The surface that the binder covered on RelE, an addiction module toxin from Nitrospirota, ran across a sheet of strands and onto the neighboring helices and loops. It mixed exposed leucines and aromatic rings with charged side chains of both signs. An 89-residue helical minibinder wrapped around it.

Target sequence: MPSSKYRVRLLSIAEQDLEDLLSYVAAENPRAATELLDQIEARLEALQSHPFAGRVPHNPKLTALGYRVLVIDNYLIFYKVKSTVVLIYRILHGARDILHLLSE

Starting binder sequence: SKKEEILKKLAEKGYVISPEELEKISEELKEEAEALMKEEDNEEESRTERFLKVNRAFLEYKEKEYGGEGKLKPEENKKLFKKFLKELL

Structure prediction before any mutation:
Amino acid sequence: MPSSKYRVRLLSIAEQDLEDLLSYVAAENPRAATELLDQIEARLEALQSHPFAGRVPHNPKLTALGYRVLVIDNYLIFYKVKSTVVLIYRILHGARDILHLLSE
Amino acid sequence: SKKEEILKKLAEKGYVISPEELEKISEELKEEAEALMKEEDNEEESRTERFLKVNRAFLEYKEKEYGGEGKLKPEENKKLFKKFLKELL
């Protein structure tokens, strides 16, 4: 039963990831960076109610550590669910080919 | 395996983080993760909420100042962020 609202918290390294990503995208197109931030915020907000929406990685070492991954177009959010908190570890630009390889 | 070797090579080029790095980060940031788990979300704005608001405000400021034209080099972005902070304060 889904019941409790989870708190979403970015680790400092994920904050740096997001700043770097937004700066990179904004250098090409500031509107695209705003749209990306909108997408990321929407997915983080969804994790408050559906913390297990992300995929379990196929790599067994990462699975054993409790990692999950959300895929947003060409971006990846690596996170863990601990108690009632969703901890965001990394927010990275990913190539679609790499995602295909990971999905096997 | 071939998959692990390919992913490691691509991560070295900046496309994806290696599993080894994620293992390392999990251990290195253990104390920060525990502190964030204990952070109360009472009447105070969380660090994450404030971080997201500042970044959105800066993106809006950049769009206003540059109107979406041309590339903004890293040095220019730094200078613009300092200007943004001055106007915010």

All structures and outcomes described here were computed, with each mutation judged from a predicted interface and none measured. Each design was compared with the parent sequence, meaning the best one up to that point.

At the outset, the binder's first helix lay against target Ile98 and Leu102. Its second helix ran from target Leu62, Tyr67 and Phe78 toward Leu11 and Leu87, and its third crossed the target helices bearing Leu18, Leu22 and Leu37.

The first design changed binder Lys8 to Leu, at a position in the first helix where lysine had made no lasting contact with the target. Predicted binding was improved, and this became the parent sequence. The leucine settled against target Arg55, Val69 and Val71, while binder Lys3 reached target Asp73 and Asn74 and some contacts with target Ile98 lapsed. Two valines and the hydrocarbon stem of an arginine probably offered a better seat for leucine than for another positive charge.

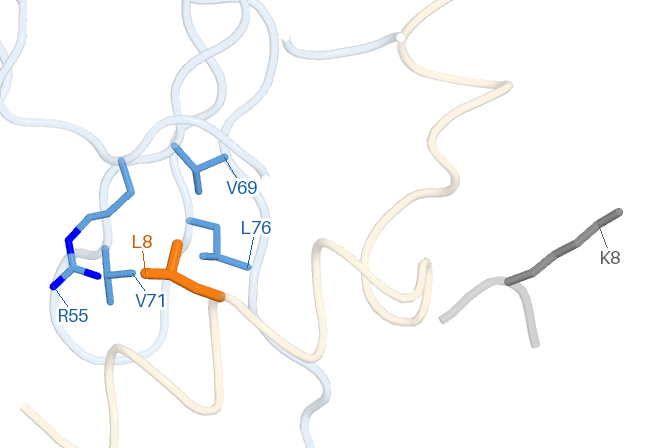
Lys8 to Leu near target Arg55, Val69 and Val71, with the old binder laid onto the new pose, the old side chain gray, the new one orange and target residues blue. Dashes in these pictures mark polar contacts in a single prediction; the text follows the consensus of the predictions, so the two can differ.

In the loop after the first helix, binder Val16, which rested on target Leu76, Leu92 and Gly94, was changed to Lys. This design scored below the parent sequence. Lysine kept the Gly94 contact and formed a salt bridge with target Asp97, but left both leucines. The new ion pair apparently did not repay the loss of nonpolar packing.

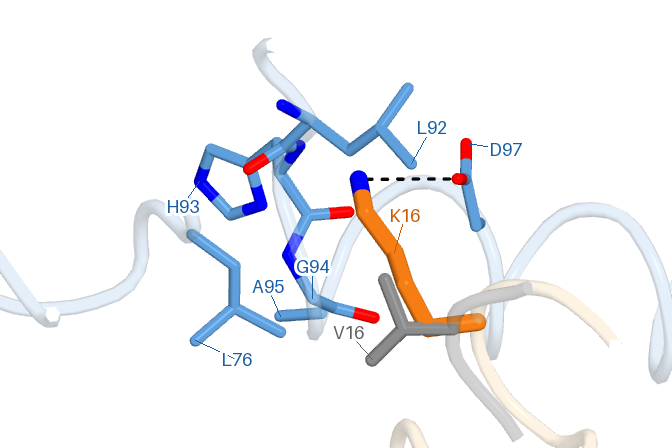
Val16 to Lys, with target Leu76, Leu92, Gly94 and Asp97.

Binder Asn55, in the third helix, only grazed target Glu19, Leu22 and Leu37 before its mutation to Ala. The design outperformed the parent sequence in silico and replaced it. Alanine also made only slight contact with the two leucines, although farther along the helix binder Lys62 and Glu63 met target Pro30 and Arg31, respectively. The benefit may have come from alanine's strong helix preference, or from removing a polar amide beside nonpolar surface.

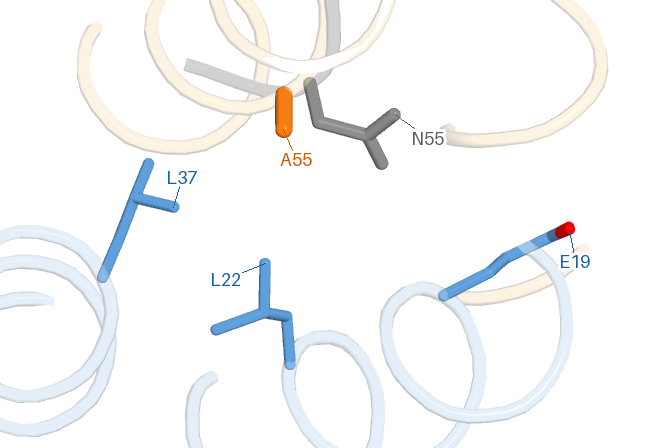
Asn55 to Ala, with target Glu19, Leu22 and Leu37.

Phe81 to Tyr added a hydroxyl to a ring in the binder's fourth helix that lay against target Glu19 and Leu22. Predicted binding was reduced. The tyrosine lost Leu22 and merely brushed Glu19, suggesting that the hydroxyl, which needs room and a hydrogen-bonding partner, kept the ring from sitting as before.

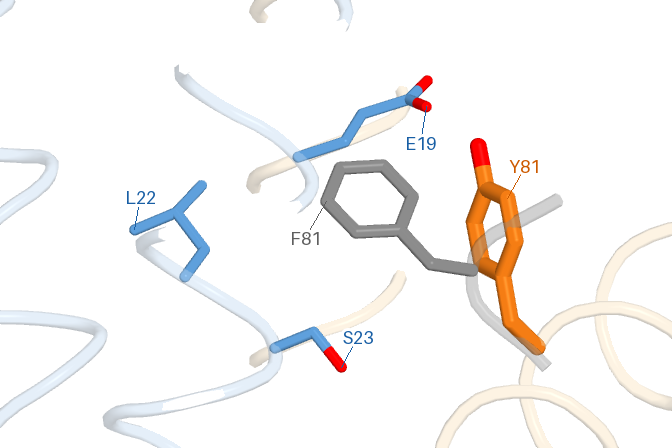
Phe81 to Tyr, with target Glu19, Leu22 and Ser23.

One turn along, binder Leu85 had only a glancing contact with target Glu19 and was mutated to Tyr. The design ranked worse. Tyrosine found no consistent partner, and binder Phe81 came away from target Leu22. The leucine may therefore have mattered indirectly, by helping to position its neighbor.

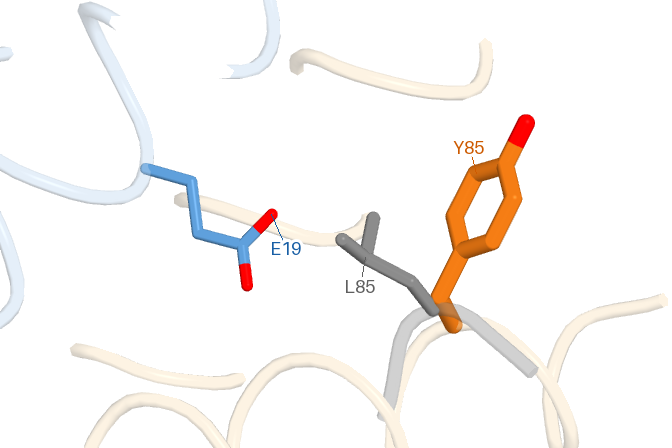
Leu85 to Tyr, beside target Glu19.

In the second helix, binder Leu29, which covered target Leu11 and Ile13, was replaced by Phe. Predicted binding was essentially unchanged, and the parent sequence was kept. The ring held on to Ile13 but not Leu11, so the larger hydrophobic group seemed to fit without adding useful packing.

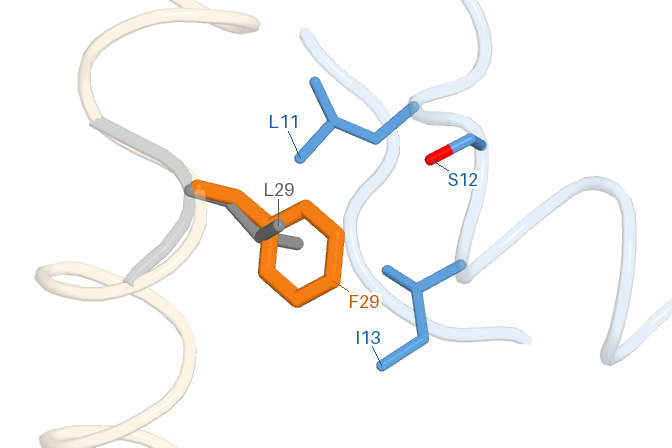
Leu29 to Phe, with target Leu11, Ser12 and Ile13.

Leu85 to Ala shortened the binder side chain that skimmed target Glu19. This design underperformed the parent sequence in silico. Alanine made no regular contact with the target, and binder Phe81 again lost target Leu22. Since a larger and a smaller replacement had the same consequence, leucine's shape probably supported the local packing of the fourth helix.

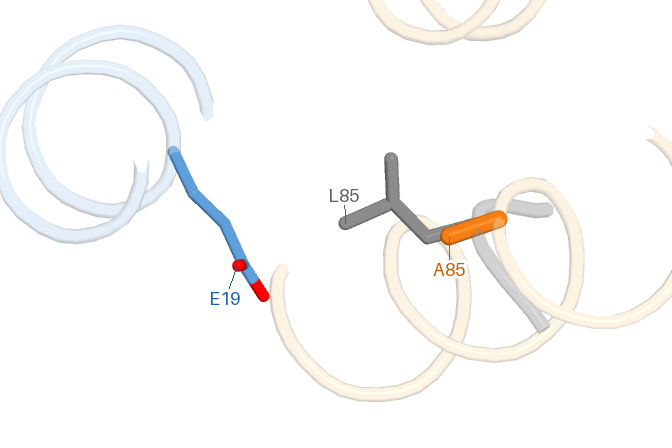
Leu85 to Ala, beside target Glu19.

Binder Lys78, also in the fourth helix, formed a salt bridge with target Asp20 and was changed to Arg. The mutation was predicted to be tolerated, with no clear gain, and was not retained. Arginine preserved the bridge and also leaned on target Ser23. Either positive side chain appeared sufficient for this acidic partner.

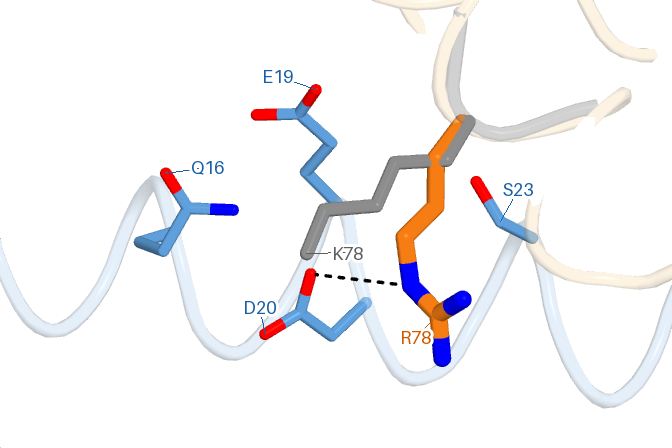
Lys78 to Arg, with target Gln16, Glu19, Asp20 and Ser23.

Arg56 to Gln altered a residue in the binder's third helix that lay along target Leu37 and paired with both Asp38 and Glu41. The mutation was predicted to be severely damaging. The binder could no longer be placed reliably on the target, so no new contacts could be read. Glutamine is shorter and neutral, and the likeliest explanation was the loss of a charged anchor spanning the two carboxylates.

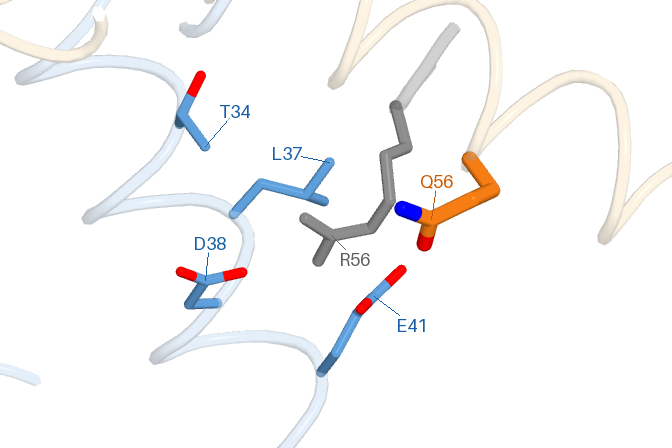
Arg56 to Gln, with the variant laid onto the earlier design's pose beside target Leu37, Asp38 and Glu41.

Back in the first helix, binder Leu7, in contact with target Val71, Asn74 and Gly94, was mutated to Asn. The design ranked level with the parent sequence, which stayed in place. Asparagine made hydrogen bonds to the backbone of target Asp73 and Ala95. Accessible backbone groups in these loops may have allowed polar bonding to stand in for the lost packing.

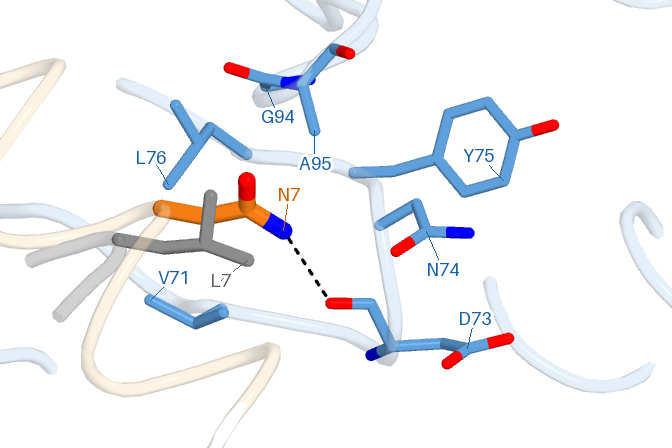
Leu7 to Asn, with target Val71, Asp73, Asn74, Gly94 and Ala95.

Binder Lys62, which touched target Pro30 from the third helix, was changed to Val. This design scored above the parent sequence and was carried forward. Valine kept the proline contact, and binder Lys71 gained a hydrogen bond to the backbone of target Glu28, while binder Glu63 lost one to target Thr34. A compact nonpolar group plausibly suited the proline ring better than a flexible charged one, although the contacts alone did not settle the reason.

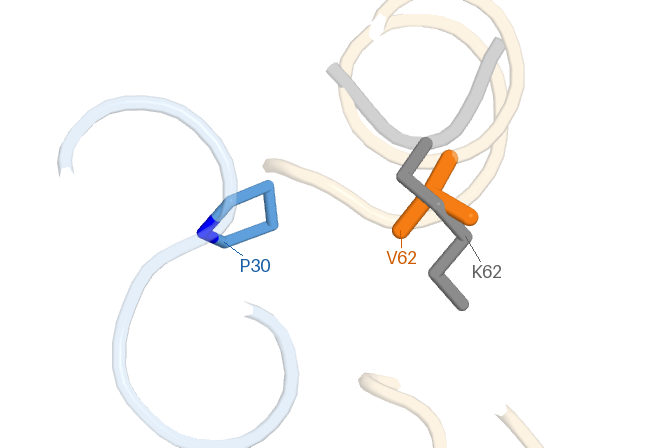
Lys62 to Val, beside target Pro30.

Leu22 to Asn changed a residue in the binder's second helix that nestled among target Leu62, Tyr67 and Phe78, with a backbone hydrogen bond to Tyr67. Predicted binding was reduced. Asparagine kept all of these except the Phe78 contact, while binder Ile17 and Glu21 both lost their hold on target Arg90. A polar amide was probably a poor match for this hydrophobic cluster, and the disturbance seemed to spread to its neighbors.

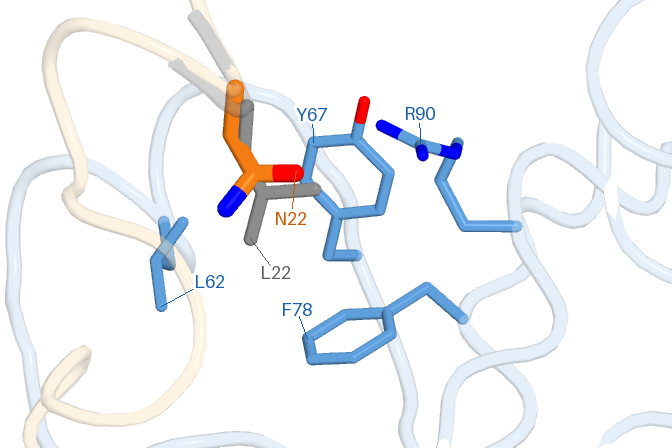
Leu22 to Asn, with target Leu62, Tyr67, Phe78 and Arg90.

Nearby, binder Ser26 sat against target Leu65 and Tyr67 and formed a hydrogen bond with Lys80. Its mutation to Ala scored about the same as the parent sequence and was not adopted. Alanine gave up the bond and only lightly touched target Tyr67, Lys80 and Tyr89. That bond may have been worth little in competition with water, or alanine's helix preference may have offset its loss.

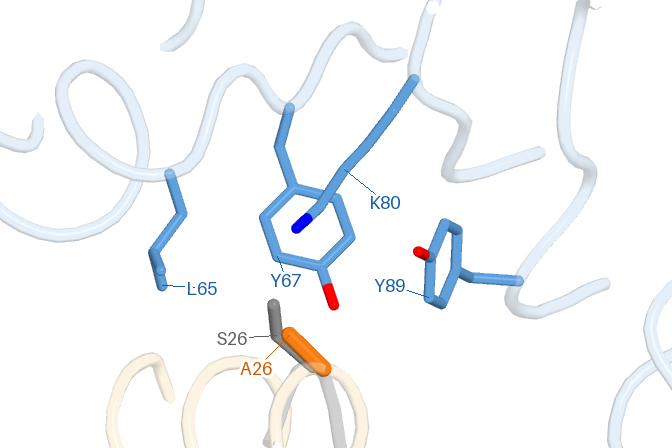
Ser26 to Ala, with target Leu65, Tyr67, Lys80 and Tyr89.

Another design changed binder Leu22 to Trp, within the same cluster of target Leu62, Tyr67 and Phe78. It ranked worse than the parent sequence. Tryptophan retained those partners and extended to target Arg90 and Leu92, yet binder Val16, Ile17 and Pro19 lost contact with target Leu76, Phe78 and Asn59, respectively. The bulky ring apparently won its extra contacts by displacing the adjacent loop. Together with the asparagine result, this suggested that both size and nonpolar character mattered here.

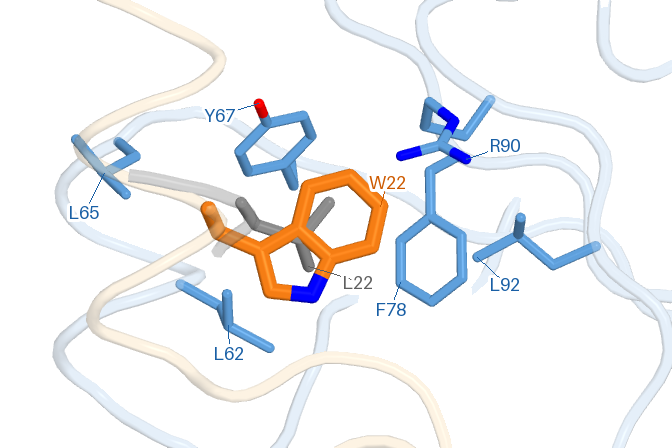
Leu22 to Trp, with target Leu62, Tyr67, Phe78, Arg90 and Leu92.

Farther along the second helix, binder Ala33 scarcely reached target Leu11, Leu87 and Tyr89, and was mutated to Ile. Predicted binding was about the same, so the parent sequence stood. Isoleucine made fuller contact with both leucines, while contacts around the first helix were rearranged. There seemed to be room for a larger side chain, but filling it brought no evident net benefit.

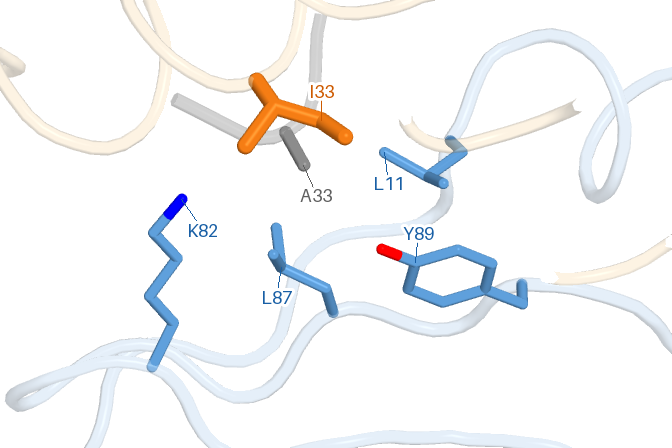
Ala33 to Ile, with target Leu11, Lys82, Leu87 and Tyr89.

Glu23 to Asp shortened an acidic side chain in the binder's second helix that lay against target Leu65. The design ranked alongside the parent sequence and did not replace it. Aspartate touched target Lys61 as well as Leu65, which suggested that exact length mattered little when the charge was preserved.

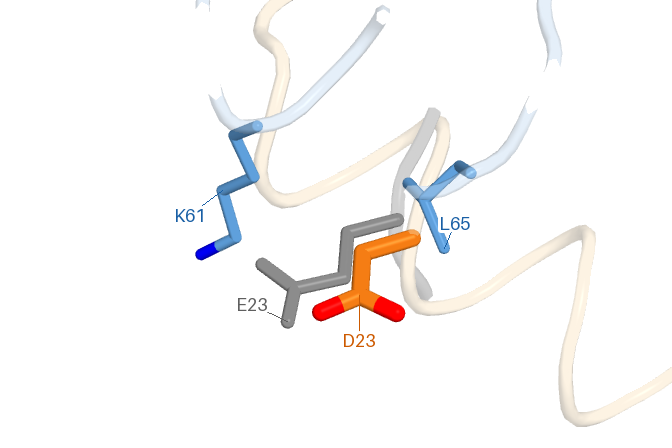
Glu23 to Asp, with target Lys61 and Leu65.

Glu12 to Lys reversed the charge of a residue in the binder's first helix that rested on target Pro57. The mutation was predicted to be tolerated but offered no advantage, and was left out. Lysine had no persistent target partner, and binder Lys3, Glu4 and Glu5 each lost a contact, while binder Ala11 gained one with target Ile98. This stretch of helix seemed able to exchange peripheral contacts at little cost.

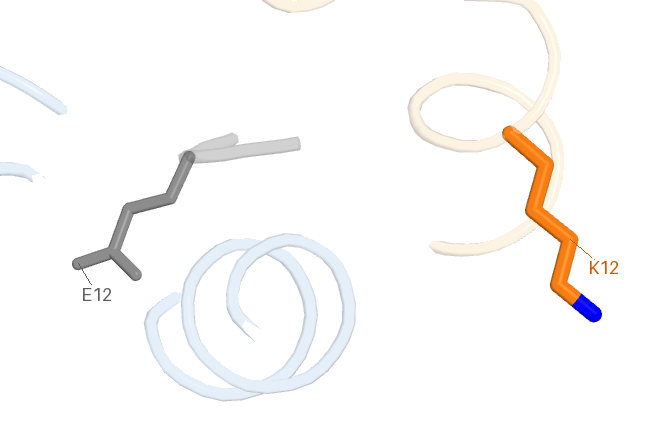
Glu12 to Lys, with the old binder laid onto the new pose and no target residue close enough to be drawn.

The best design overall combined Lys8 to Leu, Asn55 to Ala and Lys62 to Val. It ranked far better than the starting sequence, and its interface was predicted with confidence.

Final binder sequence: SKKEEILLKLAEKGYVISPEELEKISEELKEEAEALMKEEDNEEESRTERFLKVARAFLEYVEKEYGGEGKLKPEENKKLFKKFLKELL

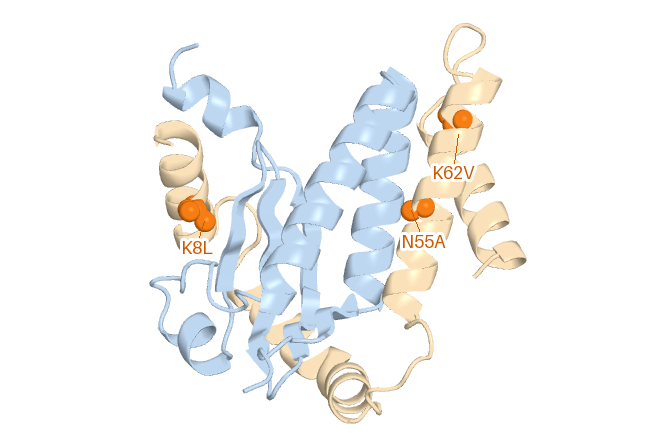
The whole final complex, with the target pale blue, the binder pale orange and the side chains that differ from the start as orange spheres.

Taken together, the predictions favored a binder that met the nonpolar patches of RelE with nonpolar side chains of fitting size. Binder Leu8 suited target Val69 and Val71, binder Val16 covered target Leu76 and Leu92, and binder Leu22 fitted among target Leu62, Tyr67 and Phe78. On the third helix, the preferred residues were a small alanine at 55, a valine at 62 against target Pro30, and especially an arginine at 56 facing target Asp38 and Glu41. On the fourth, they were Phe81 against target Glu19 and Leu22, with binder Leu85 as its likely support.

Binder positions 7, 12, 23, 26, 29, 33 and 78 each accepted the one alternative tried, without clear benefit. The predictions disfavored replacing Arg56 with a neutral amide, putting charge at 16, placing a polar or oversized group at 22, adding a hydroxyl to Phe81, and making Leu85 much larger or smaller. Extra contacts alone were a poor guide to predicted binding, particularly when they came at the expense of neighboring hydrophobic packing.